The target was 5-hydroxyisourate hydrolase from Pseudomonadota.

Target sequence: MSGSGRLTTHVLDTTHGRPGAGIAVTLYRIDGERRERLTQTRTNADGRCDAPLLAGADLTPGVYELVFEAGDYFRASGLEIVEPAFLDVVPIRFGVANADQHYHVPLLVSPYSYSTYRGS

Starting nanobody, numbered sequentially along the chain: QLQLVESGGGLVQPGGSLRLSCEASGFTDRLMDMGWYRQAPGKQRELVAFIDRSGNTEYADSVKGRFTISRDNAKNTVYLQMNSLRPEDTAIYYCAAVGDKDYGLYLYWGKGTPVTVSS

Computed backbone of the complex, before any changes:
């Protein structure tokens, strides 16, 4: 299916009050218990990815999962993290019903809390 | 014109209390995640307390049990009750709000209100 939709994310580091720059993000397609890795990237200086994670024909209806390496991000920021980190790898599973829409999946994150929602 | 206006700062003795307020204006009728950050001289800005639009809170370890963040959604206002103040709490306190705009997350900042704890 060809369409105008896309999948994007944006990370806000609430501990430091700044974009979550340089955080590793992996996108998977989910089919039951199987996870197919579609792309892996890092956020840029603004806490976004330089290109949409999926766009056009590559975005299809289905179940996806974004995986953020939050623990590595906060360790690199110089925070002293008690191990094992309470939030180390943060997965967000979500559905795409209409591939012609823009799905924006932001992450607000600290070492002890995160939130997401469908952004606009 | 998005604005965050802090009030309630000042000079207080150790062990004293202050209540900071921050009113958000120029935002739409959507609730926002909001918080307080502080910056002491020569230090980086750090989170003090954060409250999401559902009322869930997070505190810096250094203020847990002494500070309480709360919100009045009808007034789009966030408060920081600061009890048992210590000299190390001396800083400029900044209100922050998270806005969603053009498929992005943005922190909007107030101008800051100074708090000095000394005898």
């Amino acid at each position: 299916m060809s369409g105008s939709g896309r999948l994007t994310t944006h990370v806000l580091d609430t501990t430091h009050g700044r974009p979550g720059a340089g955080i590793a993000v992996t996108l998977y397609r989910i089919d039951g218990e199987r996870r197919e890795r579609l792309t892996q990237t890092r956020t840029n200086a603004d806490g976004r990815c330089d290109a949409p994670l999926l766009a056009g024909a590559d975005l299809t209806p289905g179940v996806y999962e974004l995986v953020f390496e939050a623990g590595d991000y906060f360790r690199a920021s110089g925070l002293e993290i008690v191990e094992p980190a309470f939030l180390d790898v943060v997965p967000i599973r979500f559905g795409v019903a209409n591939a012609d829409q823009h799905y924006h999946v932001p992450l607000l994150v600290s070492p002890y809390s995160y939130s997401t929602y469908r952004g606009s | 014109q998005l604005q965050l206006v802090e009030s309630g700062g000042g000079l207080v003795q150790p062990g004293g209390s202050l209540r900071l307020s921050c009113e958000a204006s120029g935002f739409t009728d959507r609730l926002m995640d909001m918080g307080w950050y502080r910056q002491a001289p020569g230090k980086q800005r750090e989170l003090v307390a954060f409250i999401d639009r559902s009322g869930n809170t997070e505190y810096a370890d250094s203020v847990k049990g002494r500070f309480t963040i709360s919100r009045d959604n009808a007034k789009n206002t966030v408060y920081l009750q600061m009890n048992s103040l210590r000299p190390e709490d001396t800083a400029i306190y900044y209100c922050a709000a998270v806005g969603d705009k053009d498929y992005g997350l943005y922190l909007y900042w107030g101008k800051g209100t100074p708090v000095t704890v000394s005898s």

All structures and binding outcomes described here were computed predictions, not laboratory measurements.

The first mutant carried V98W in the binder's CDR3. Introduced into the starting design, which served as the reference until a mutant bettered it, this edit produced a predicted loss in binding. Valine had rested against target L12 and L108, and tryptophan reached only the same leucines. Its larger ring probably fitted less comfortably on a patch that a compact side chain already covered.

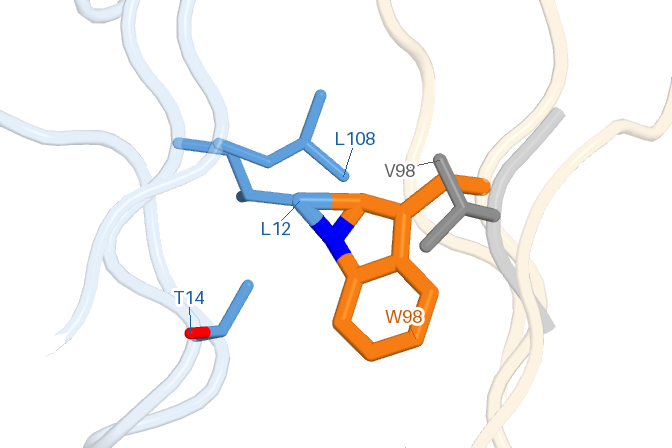
V98W is shown with target L12, T14 and L108, the old side chain in gray, the new one in orange and the target residues in blue. Dashes in these pictures mark polar contacts in a single prediction; the text follows the consensus of the predictions, so the two can differ.

With Y103F, also in CDR3, the modelled complex seemed about as tightly bound as the reference. Phenylalanine kept the packing against target H102, H104, G119 and S120 and the backbone hydrogen bonds to target R48 and H104, although the backbone bond to S120 disappeared. The tyrosine hydroxyl therefore appeared dispensable, but removing it brought no advantage, and Y103 stayed.

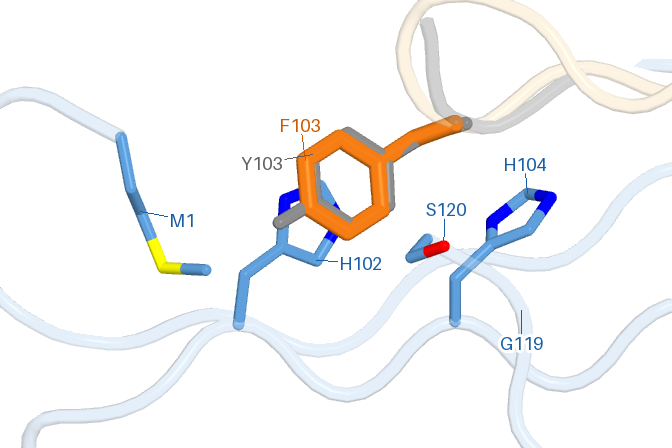
Y103F is shown with target M1, H102, H104, G119 and S120.

The G104D mutant was predicted to bind about as tightly as the reference. This CDR3 glycine had only grazed the target, whereas aspartate formed a hydrogen bond to target H10 and a salt bridge with target R48. Binder Y103 and Y106, however, lost their hydrogen bonds to R48. The gains and losses may have cancelled, and the edit was not kept.

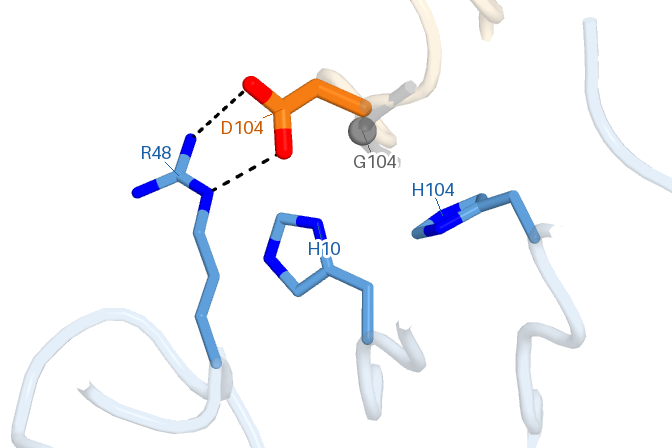
G104D is shown with target H10, R48 and H104.

The D33Y mutant's predicted affinity was maintained. In CDR1, aspartate had scarcely reached target L108 and S115; tyrosine lay against the leucine and hydrogen-bonded to the serine. Binder M32 also met target Y117, while binder Y106 lost its bond to target R48. The added contacts brought no net benefit, so the reference stood.

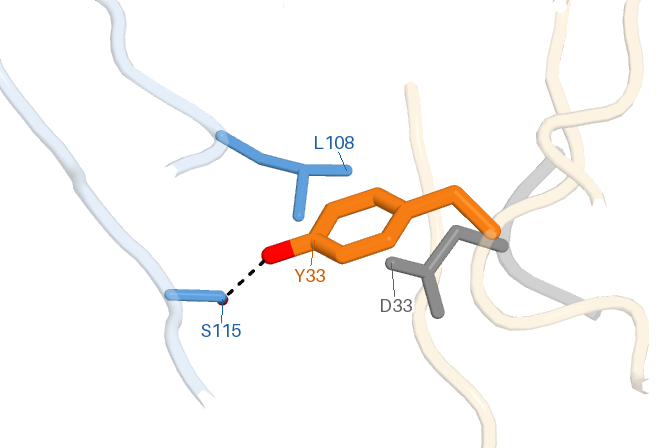
D33Y is shown with target L108 and S115.

Adding Y103Q to the binder was expected to weaken binding. Glutamine still touched target H102 and S120, but no longer packed against H104 or G119, and its backbone lost the bonds to target R48 and S120. Binder D100 also lost its bond to target Y117. Since phenylalanine had been tolerated, the aromatic ring was probably what suited this histidine-lined site. Tyrosine was retained.

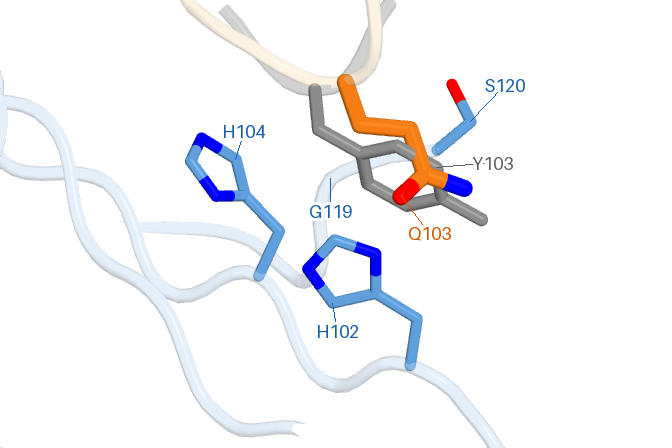
Y103Q is shown with target H102, H104, G119 and S120.

Introduced into the reference, the CDR2 edit E58R produced a loss in predicted binding. Arginine preserved glutamate's hydrogen bond to target S110, added one to target T14 and leaned on target S113. These contacts did not explain the loss, although the reversed charge or longer side chain may have carried a cost. The edit was dropped.

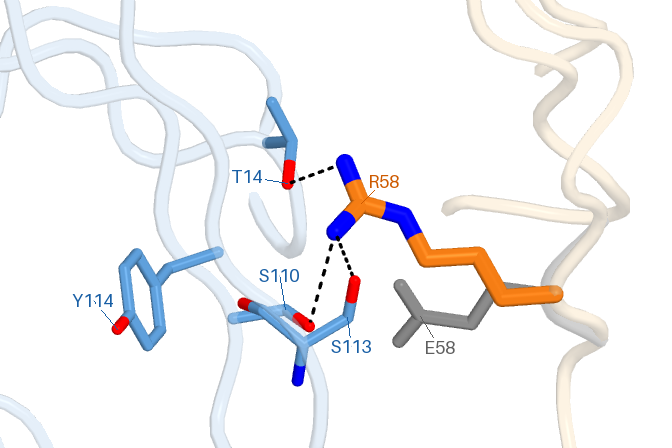
E58R is shown with target T14, S110, S113 and Y114.

With L105V in CDR3, the modelled complex seemed more tightly bound. Like leucine, valine made a backbone hydrogen bond to target H10 and nestled among target H10, L12, P106 and L108. Binder Y106 gained contact with H10, while binder F50 lost contact with target T14. The shorter, beta-branched side chain may have occupied the same site with less strain. This mutant became the reference.

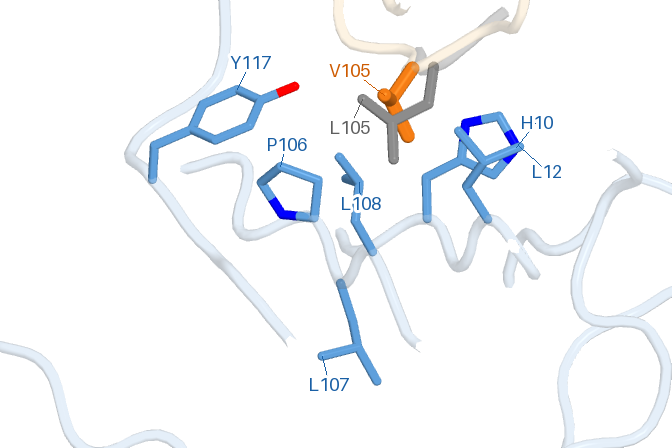
L105V is shown with target H10, L12, P106, L107, L108 and Y117.

The D33L mutant was predicted to bind more tightly than the new reference. Leucine settled against target L108, a nonpolar neighbor that aspartate had hardly engaged. Binder R30 gained a hydrogen bond to the backbone of target R118, and binder M32 and D100 gained packing against target Y117 and G119, respectively. In exchange, binder L47 and D100 lost hydrogen bonds to target T15 and Y117, and binder Y106 left target H10. Tyrosine had also reached L108 without benefit, though before L105V was present, so leucine's size and shape probably mattered as well as its hydrophobicity. The reference now carried D33L/L105V.

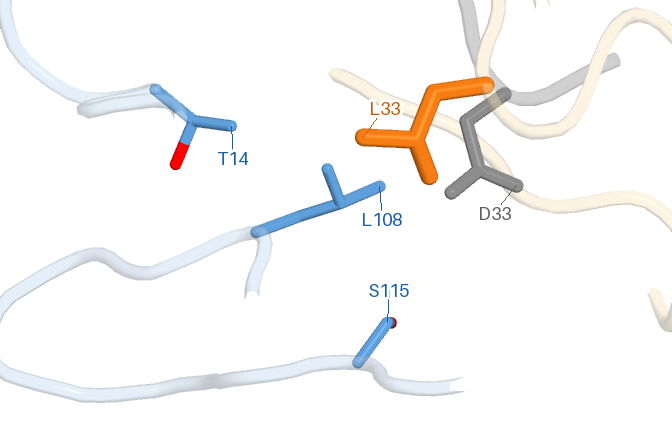
D33L is shown with target T14, L108 and S115.

The V105L mutant's predicted affinity decreased. The restored leucine kept its contacts with target H10, P106 and L108 but missed target L12. Nearby, binder V98 parted from target L108 and binder L107 from target L12, suggesting that the extra bulk disturbed the surrounding hydrophobic cluster. Valine, favored both with and without D33L, was retained.

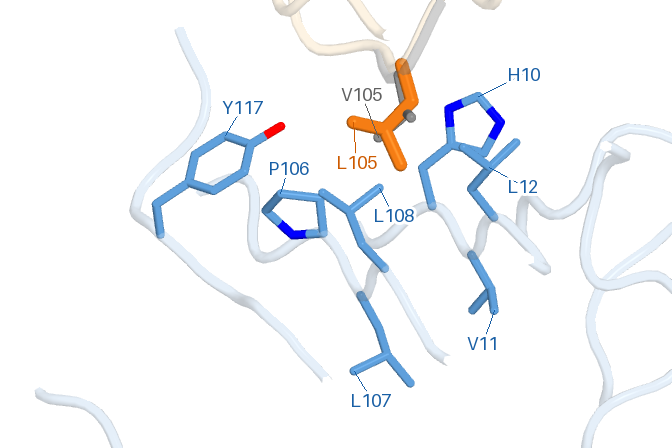
V105L is shown with target H10, V11, L12, P106, L107, L108 and Y117.

Adding K101H to CDR3 was expected to make little difference to binding. Lysine and histidine alike only brushed target S120, which suggested a peripheral position. Binder Y103 lost its packing against target G119, and binder W109 against target G17, without evident cost. The reference was unchanged.

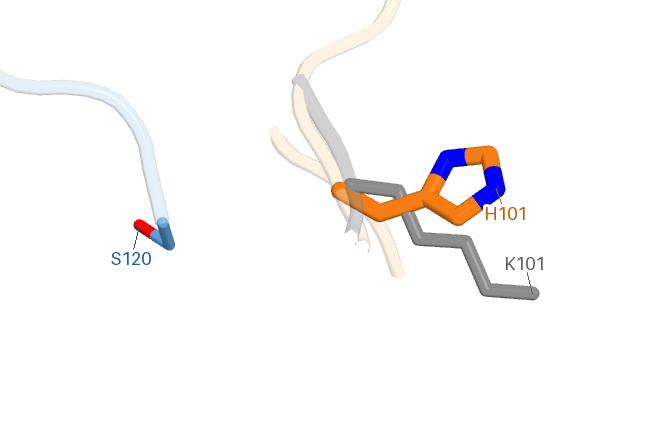
K101H is shown with target S120.

Introduced into the reference, F50Y produced no net change in predicted binding. Either CDR2 ring lay against target T14, and the new hydroxyl added a hydrogen bond to target S113. A polar group must give up bonds to water to make such a contact, which may explain why nothing was gained. Phenylalanine stayed.

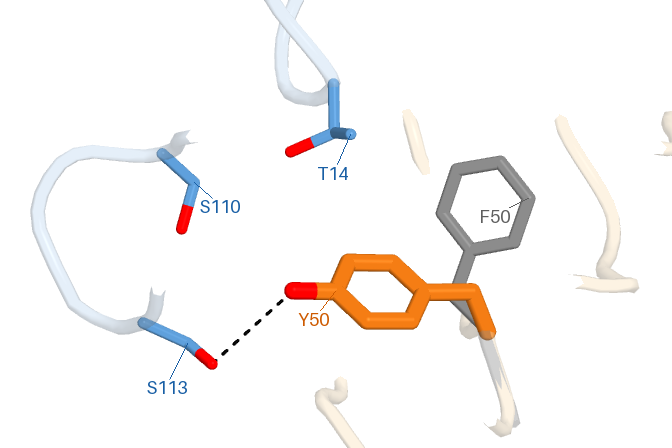
F50Y is shown with target T14, S110 and S113.

With R30Y in CDR1, the modelled complex seemed much more loosely bound. Arginine had hydrogen-bonded to the backbone of target R118, whereas tyrosine found no lasting contact. Binder D100 also lost a hydrogen bond to target S120 and gained one to target Y117. The long, flexible arginine probably helped secure the target's C-terminal tail in a way that a rigid ring could not, and it was retained.

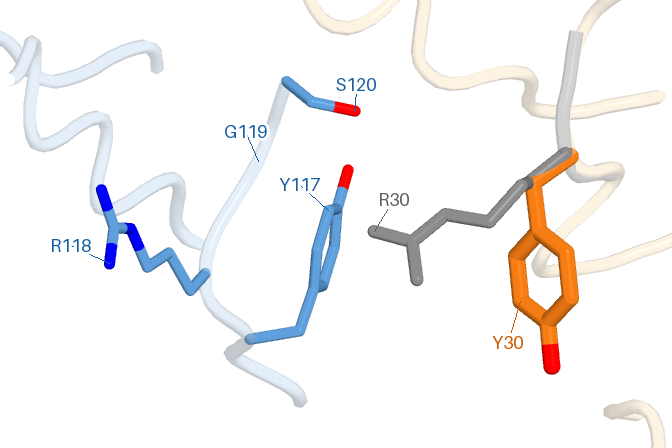
R30Y is shown with target Y117, R118, G119 and S120.

The Y103T mutant was predicted to bind far less tightly than the reference and was discarded. Threonine preserved the backbone bonds to target R48 and H104 and the packing against target H102 and H104, but lost hold of target G119 and S120. Together with the phenylalanine and glutamine mutants, this suggested that an aromatic ring was needed to span the histidines and the tail.

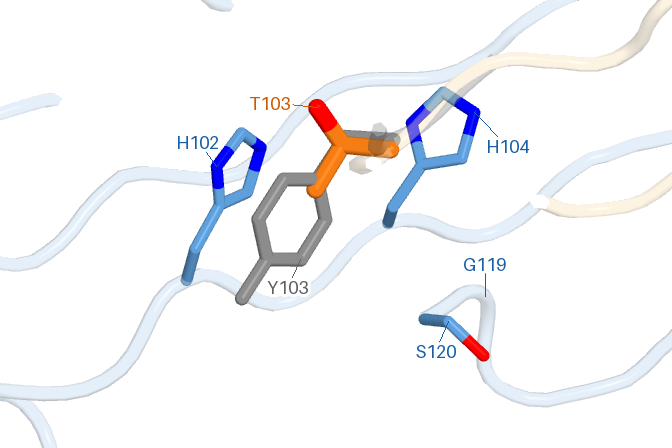
Y103T is shown with target H102, H104, G119 and S120.

The M32N mutant's predicted affinity fell sharply. Both side chains at this CDR1 position touched target Y117, but with asparagine, binder R30 lost its bond to target R118, and binder D100 lost its packing against target G119 and its bond to the S120 backbone. Contacts regained with target H10, T15 and Y117 did not compensate. Methionine's longer, nonpolar chain may have supported Y117 so that the tail lay within reach of its other partners. The edit was dropped.

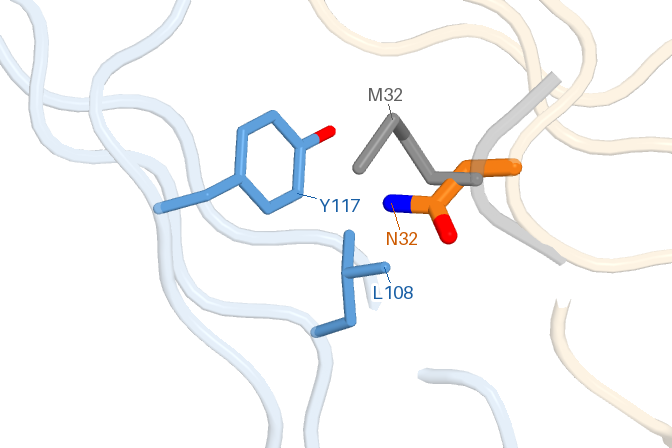
M32N is shown with target L108 and Y117.

Adding D100Q to CDR3 was expected to make binding much weaker. Glutamine still lay against target Y117 and G119, but aspartate's hydrogen bonds to target S120, including that to its backbone, vanished. So did the bond from binder R30 to target R118, although binder E58 gained one to target S113. A short, charged side chain appeared to suit this polar network better than a longer amide, and D100 stayed.

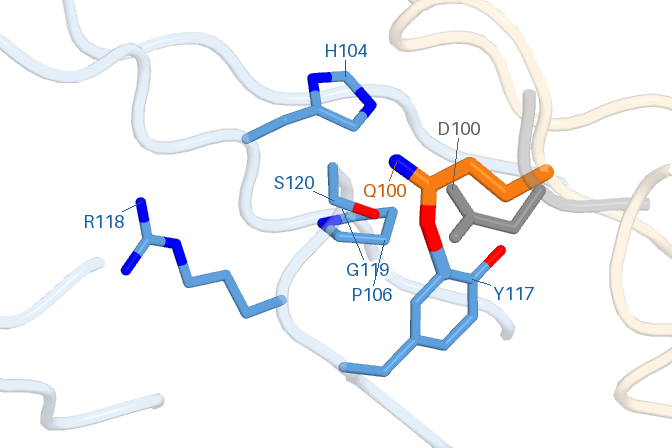
D100Q is shown with target H104, P106, Y117, R118, G119 and S120.

Introduced into the reference, D100L produced a large loss in predicted binding. Leucine, whose side chain cannot form hydrogen bonds, kept only the contact with target Y117. Again binder R30 let go of target R118, and binder E58 bonded to target S113. With neither a polar nor a nonpolar replacement serving, the carboxylate and its placement seemed important. The reference stood.

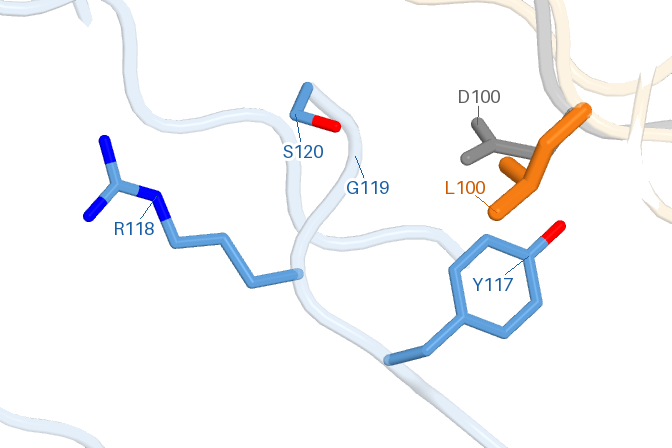
D100L is shown with target Y117, R118, G119 and S120.

With G104R, the modelled complex seemed more tightly bound. Where glycine had made only glancing contact, arginine lay against target R48, despite their like charges, and binder Y103 lost its backbone bond to R48. Arginines can stack on one another, and their broad contact may have outweighed the repulsion. The contacts alone did not settle the matter, since aspartate had also packed against R48 in an earlier reference without benefit. The edit was carried forward.

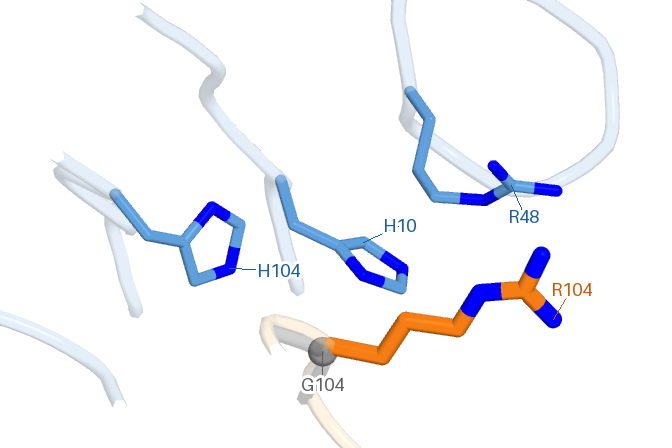
G104R is shown with target H10, R48 and H104.

The best design overall thus carried D33L/G104R/L105V. It was predicted to bind far better than the starting nanobody, and its interface was modelled with confidence.

Final sequence: QLQLVESGGGLVQPGGSLRLSCEASGFTDRLMLMGWYRQAPGKQRELVAFIDRSGNTEYADSVKGRFTISRDNAKNTVYLQMNSLRPEDTAIYYCAAVGDKDYRVYLYWGKGTPVTVSS

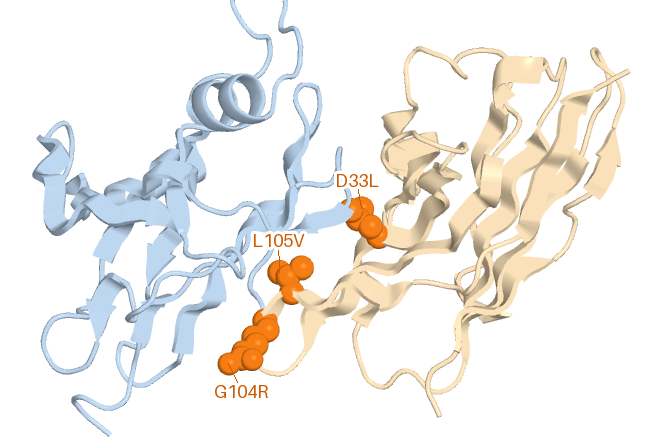
The whole final complex is shown with the target in pale blue, the binder in pale orange and the side chains that differ from the start as orange spheres.

Taken together, the predictions favored a binder that covered the target's hydrophobic patch around L12, P106 and L108 with modest aliphatic side chains: leucine at binder position 33 and valines at 98 and 105. They also favored a firm hold on the target's tail, Y117 to S120, where all the largest losses arose. That hold called for a hydrogen-bonding arginine at binder position 30, a nonpolar methionine at 32, a short carboxylate at 100 and an aromatic ring at 103, which also reached target H102 and H104. Arginine was preferred at binder position 104, beside target R48, and glutamate over arginine at 58, beside target S110. Binder framework residues Y37, L47 and W109 met target T14, T15 and G17 but were never varied.

The edits to avoid were those that added bulk at binder position 98 or 105, removed the ring at 103, reversed the charge at 58 or disturbed the residues holding the tail. Binder positions 50 and 101 tolerated the replacements tried, and an extra hydrogen bond or salt bridge was not in itself enough to improve predicted binding.